# Tuning a minibinder against an Actinocatenispora SH3 domain-containing protein

A tryptophan on a β-strand, in a patch rich in other rings, marks the site on this target, an SH3 domain-containing protein from Actinocatenispora. The sequence shown may be just one domain of it.

Target sequence: MLDTPSMSAVCGELPRAGETVLIGPSAGPHFAHSYWFRVSAVRPSGESGWVYLDGIDPLTDDSIERSLFVRIEGLVIRR

Starting minibinder, 66 residues: QEFDEALIARLGRDPEARRLIRAVLREFRRRGERRKARMFLRMLESAPEPASAETVEEYVEWLKRQ

Here is the predicted structure of the unmutated complex.
Amino acid sequence: MLDTPSMSAVCGELPRAGETVLIGPSAGPHFAHSYWFRVSAVRPSGESGWVYLDGIDPLTDDSIERSLFVRIEGLVIRR
Amino acid sequence: QEFDEALIARLGRDPEARRLIRAVLREFRRRGERRKARMFLRMLESAPEPASAETVEEYVEWLKRQ
């Protein structure tokens, strides 16, 4: 399912709170597998091209909020 | 010491990985590569699982190419 009329993807942009992003190897070598992450906050990291995303895995009942150090260019935002 | 042991215990999967993490941080500091040391820690803290020694080596190689 590559492209569907009901979903669009935005690459390489800074996400907004409330958006869901795909986190995977393109966002950093420390992400071996791809998974969805619902963003609650975006915080500057002090490293050019990198930010912290606070959020949760939207697919688990007991998700614990995490802070991820991610490369902006490697993010895929689900819109 | 140089690093919080509780932090290192969360970052490395086993004693070998933890020893390697300390050695890498010490070496980046010795070389004056403070930015790489900072990125290395942030990557380790942000990873979904504690790193194996092999994973630590992969991060180091990635950082060398940056």

Every structure here is predicted, and every verdict on binding is computed from those structures rather than measured.

The tryptophan is target W50. From helix 3, the starting binder faces target E47 with R35 and R38, and lays M39, R42, M43 and S46 across the site. Binder A47 follows in a loop, and helix 4 brings Y59 against target H30 and W62 against target P29 and W50. All mutations below are in the binder.

## R35M and E45R

What happens when helix 3 takes both R35M and E45R?

Result: The pair is predicted to impair binding severely and is dropped. Binder R35 originally forms a salt bridge with target E47, while binder E45 has no lasting contact. The mutant cannot be placed reliably on the target. Losing the charge pair may contribute, but the two mutations cannot be separated.

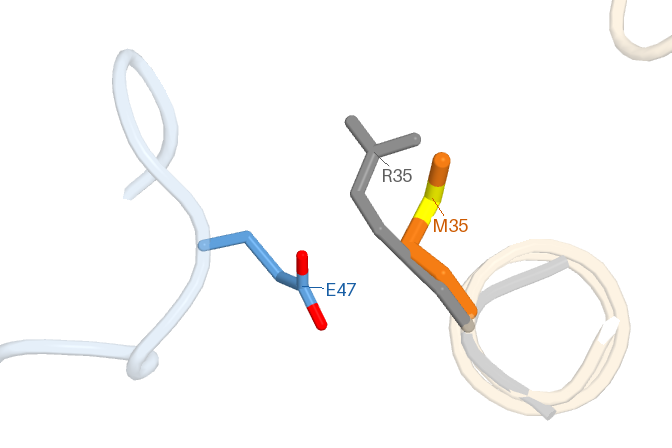
R35M near target E47, with the old side chain gray, the new one orange and target residues blue. These views use one predicted model apiece and draw its polar contacts as dashes; the discussion ignores those that don't recur across predictions.

## S46I

How does S46I, in helix 3, affect the complex?

Result: It is expected to reduce affinity sharply, so serine stays. Binder S46 nestles against target L68 and F69 and hydrogen-bonds to the F69 backbone. Isoleucine is bulkier and has no hydroxyl, so crowding and a lost bond may explain why no convincing complex emerges.

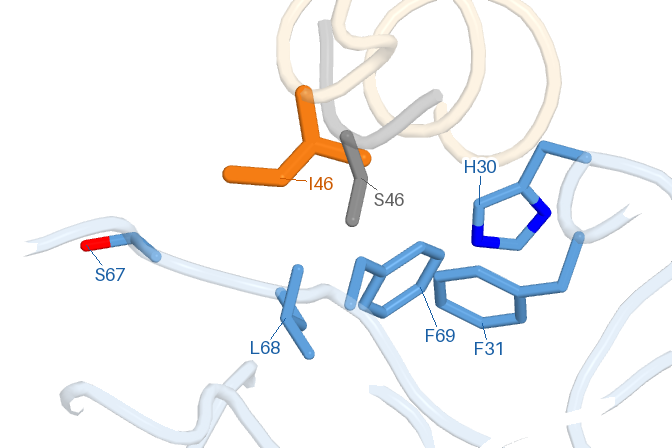
S46I with target H30, F31, S67, L68 and F69.

## R35G

What does R35G do on its own?

Result: The predicted effect is negative, and arginine is retained. Glycine gives up the salt bridge and only grazes target E47, while binder R42 stops resting against target Y52. The missing charge pair is a likely cause, and glycine may also loosen helix 3.

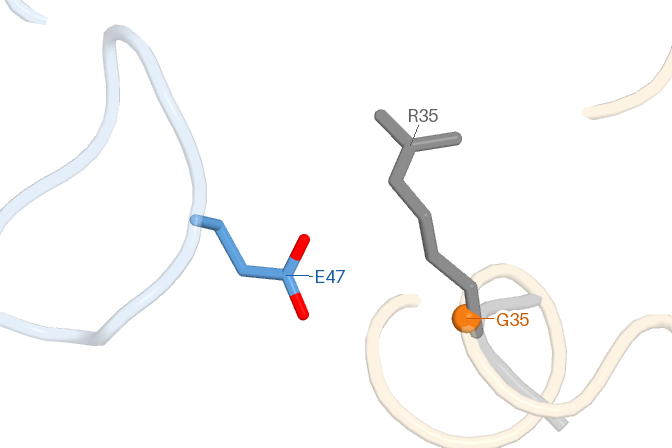
R35G beside target E47.

## R42V and Y59F

How does R42V in helix 3 fare with Y59F in helix 4?

Result: The combination is computed to be highly unfavorable and is discarded. Binder R42 hydrogen-bonds to target Y52 and the S45 backbone and lies along Y52 and F69, while binder Y59 meets target H30. The mutant has no dependable binding mode. Valine lacks arginine's reach and polar tip, which may matter, although Y59F could share the blame.

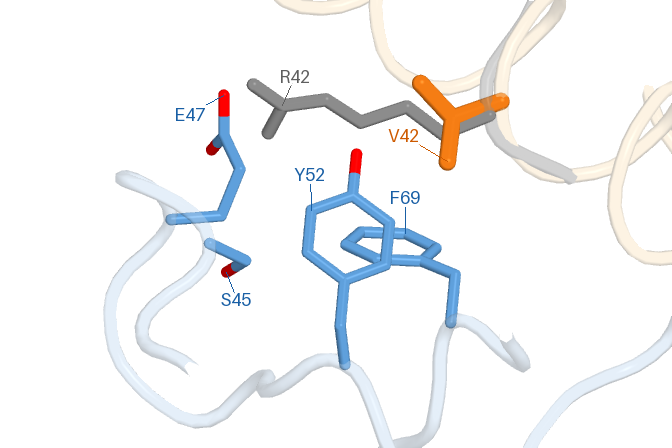
R42V with target S45, E47, Y52 and F69.

## T55D

What follows from placing a negative charge in helix 4 with T55D?

Result: This is predicted to improve binding greatly, and the mutant becomes the best design so far. Neither threonine nor aspartate touches the target consistently. Elsewhere, binder S46 gains a hydrogen bond to target H30, and binder Y59 now reaches target P29. The effect seems indirect, perhaps through how helix 4 settles, but the contacts do not establish a cause.

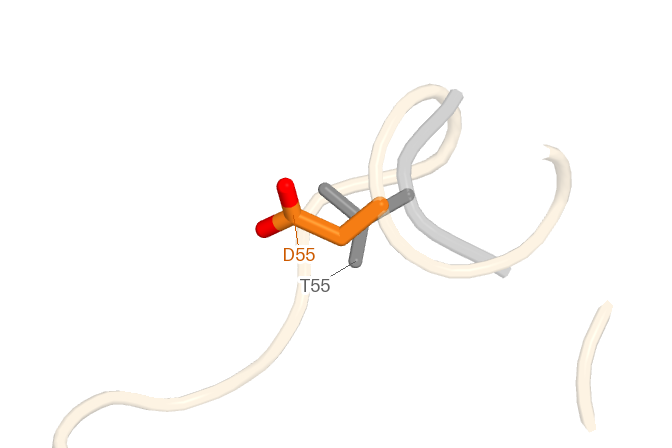
T55D, with no target residue near enough to draw.

## D4S and E58R

With D55 in place, what do D4S in a loop and E58R in helix 4 do?

Result: They are expected to enhance affinity, and both are carried forward. Binder position 4 makes no regular target contact before or after. Binder E58 only brushes target P29, whereas arginine donates a hydrogen bond to its backbone, which a glutamate side chain cannot do. Binder P48 also settles against target F31 and Y35, though binder S46 loses its bond to target H30. E58R looks the likelier contributor, but this mutant does not isolate it.

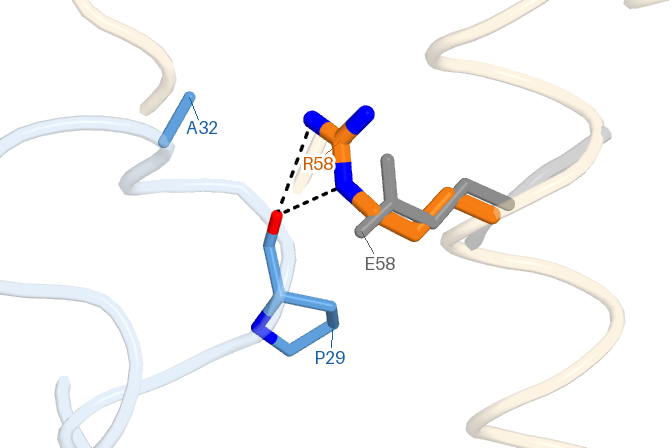
E58R with target P29 and A32.

## R35N and M43E

How does the complex respond to R35N and M43E, both in helix 3?

Result: The pair is predicted to destabilize the complex strongly and is not kept. Asparagine cannot reproduce the salt bridge from binder R35 to target E47. Binder M43 sits against target P29, H30 and W50, where burying a glutamate would probably be costly. With no trustworthy arrangement for the mutant, either mutation or both could be responsible.

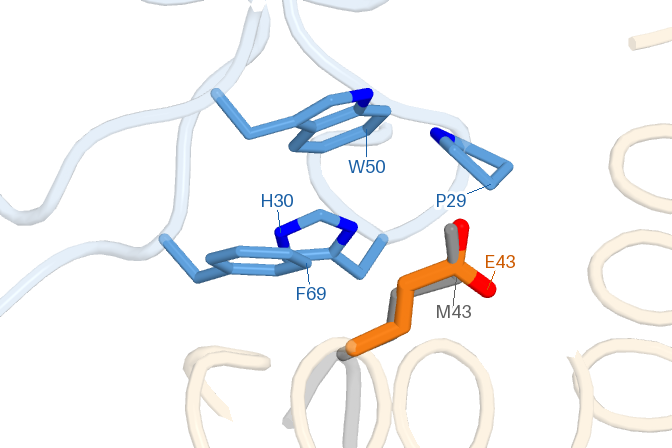
M43E among target P29, H30, W50 and F69.

## Y59L

What comes of exchanging a ring for a branched chain with Y59L?

Result: Predicted binding is essentially unchanged, and tyrosine stays. Leucine covers target P29 and H30 as tyrosine does, suggesting that this contact needs no aromatic ring. Binder M43 picks up target F69, while binder P48 lets go of target Y35.

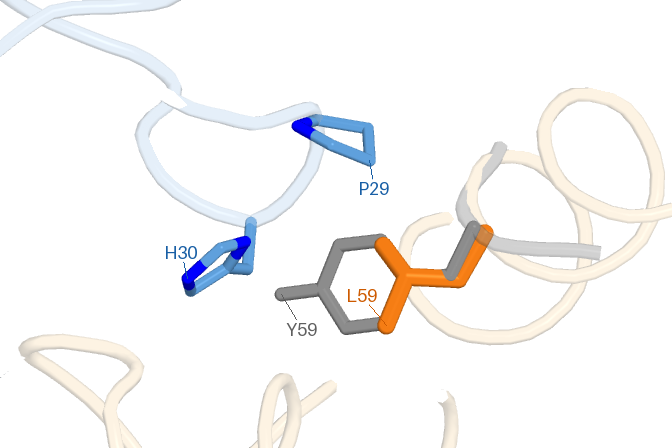
Y59L beside target P29 and H30.

## W62M

What is the effect of W62M, in helix 4?

Result: The predicted effect is strongly negative, so tryptophan remains. Methionine still meets target P29 and W50, and binder M43 gains target F69, but binder P48 parts from target F31 and Y35. A thin, flexible chain plausibly fits against the proline and tryptophan rings less well than a flat aromatic face does.

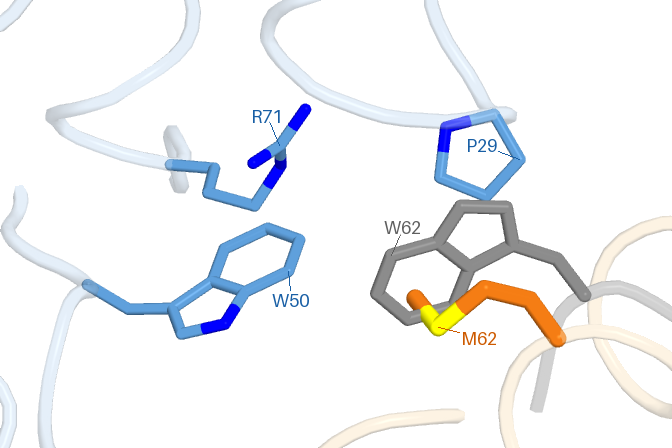
W62M with target P29, W50 and R71.

## R58A

How does trimming a helix 4 side chain with R58A turn out?

Result: It is computed to be unfavorable, and arginine is kept. Alanine loses the hydrogen bond to the target P29 backbone and makes no lasting contact, while binder P48 leaves target F31. This supports the inference that R58 contributes to the earlier gain from D4S and E58R.

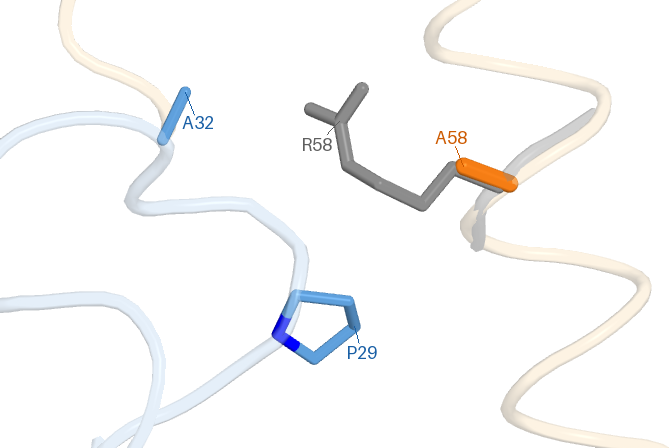
R58A with target P29 and A32.

## W62Y

What if position 62 takes a smaller ring, as in W62Y?

Result: Affinity is expected to stay about level, and the mutation is not adopted. Tyrosine preserves the contacts with target P29 and W50, although binder P48 loses target F31. Set beside W62M, this suggests that an aromatic ring is what counts here.

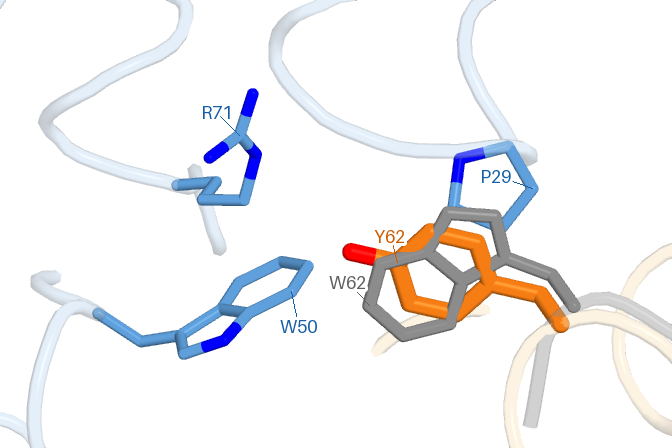
W62Y with target P29, W50 and R71.

## R35M and R42K

What happens when R35M and R42K replace two arginines of helix 3?

Result: The predicted effect is roughly neutral, so both arginines stay. Binder M35 scarcely reaches target E47, but binder K42 forms its own salt bridge to it. Lysine keeps the bond to the target S45 backbone and lies against Y52 and F69, though the hydrogen bond to Y52 disappears. Binder M43 gains target F69, and binder P48 loses target F31 and Y35. The new charge pair may compensate for the old one.

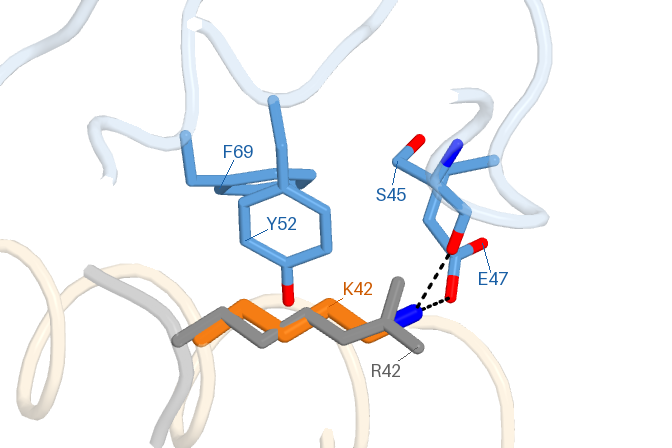
R42K with target S45, E47, Y52 and F69.

## A47Y

How does A47Y, in the loop after helix 3, change things?

Result: It is predicted to impair binding heavily and is set aside. In the best design so far, alanine only skims target H30 and R66. Tyrosine presses against H30, and neighboring binder P48 loses target F31 and Y35. The rigid ring may displace the loop, but the previous mutant loses the same P48 contacts at little cost, so they do not fully explain the drop.

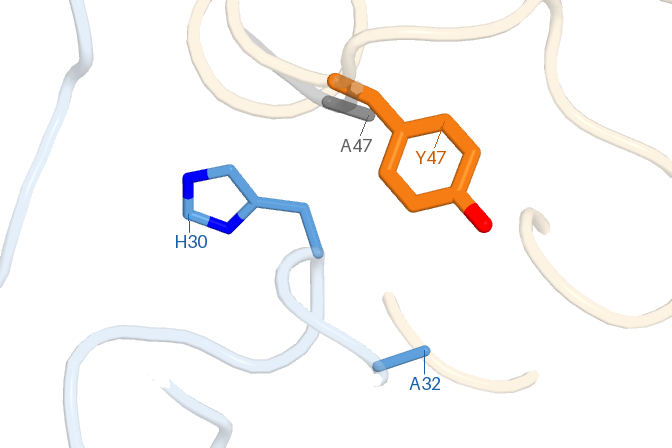
A47Y near target H30 and A32.

## A47M and Y59S

What does A47M in that loop do alongside Y59S in helix 4?

Result: Computed binding hardly shifts, and neither mutation is retained. Methionine leans on target H30, while serine all but loses target P29 and H30. Binder M43 gains target F69, binder S46 bonds to target H30, and binder R58 meets target A32, whereas binder P48 leaves target F31 and Y35. Gains may offset losses, and flexible methionine may suit the loop better than tyrosine.

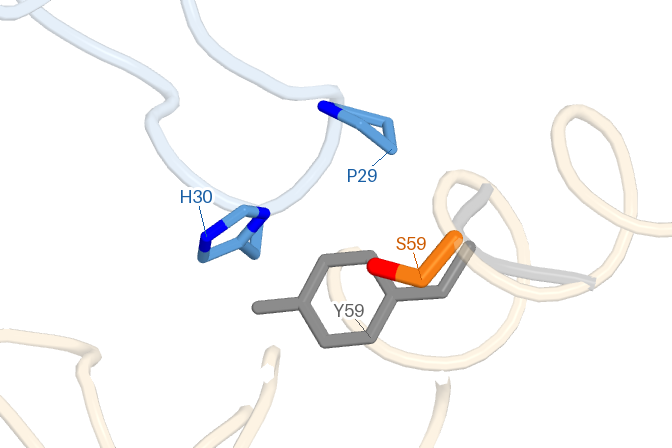
Y59S beside target P29 and H30.

## R42P and Y59D

Where do R42P in helix 3 and Y59D in helix 4 lead?

Result: They are expected to reduce affinity drastically and are rejected. No credible bound arrangement is found. Proline can distort a helix and cannot make the hydrogen bonds of binder R42 to target S45 and Y52. Aspartate puts a charge where tyrosine covers target P29 and H30. Either could account for the loss.

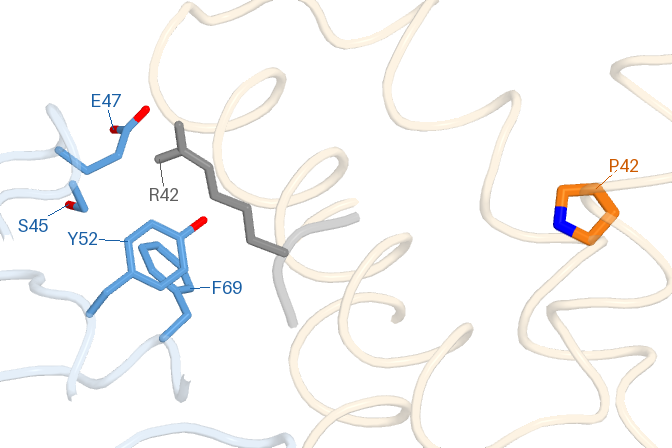
R42P, overlaid on the earlier design's pose, with target S45, E47, Y52 and F69.

## R35Y

How does an aromatic side chain fare in helix 3 with R35Y?

Result: The mutation is predicted to destabilize the complex and is left out. The new tyrosine touches target E47 but forms no salt bridge, and binder P48 loses the target's own Y35. Contact alone appears not to replace the positive charge.

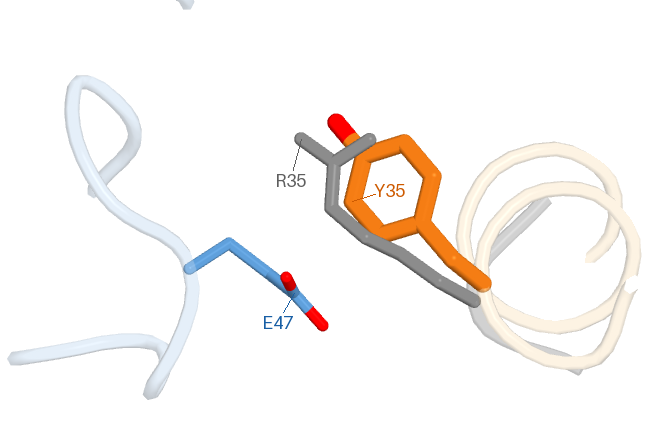
R35Y beside target E47.

## What this target wants from a binder

The best design overall carries D4S, T55D and E58R, and is predicted to bind far better than the start, with a confidently modelled interface.

Final sequence: QEFSEALIARLGRDPEARRLIRAVLREFRRRGERRKARMFLRMLESAPEPASAEDVERYVEWLKRQ

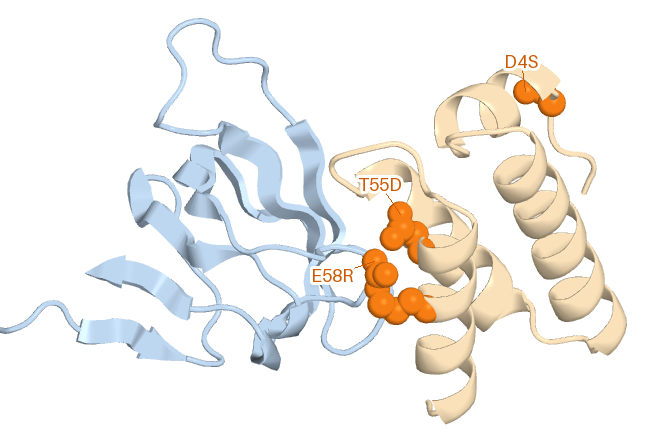
The whole final complex, with the target pale blue, the binder pale orange and side chains that differ from the start as orange spheres.

The predictions favor positive charge facing target E47, supplied by binder R35 and R38, and a long, basic side chain at binder position 42 that reaches target S45, Y52 and F69. Nonpolar binder M39 and M43 cover the area around target W50, and small, hydrogen-bonding S46 suits the target F69 backbone. Binder P48 adds contact with target F31 and Y35, though that appears dispensable.

In helix 4, the models prefer an aromatic ring at position 62 against target P29 and W50, arginine at 58 for the P29 backbone, and aspartate at 55 despite its lack of steady contact. Binder position 59 is more forgiving and accepts leucine.

The predictions argue against isoleucine at binder position 46, tyrosine at 47, methionine at 62, alanine at 58, and removing the charge at 35 without a replacement salt bridge. Valine or proline at 42 and acidic residues at 43 or 59 also look risky, although that evidence comes only from paired mutations.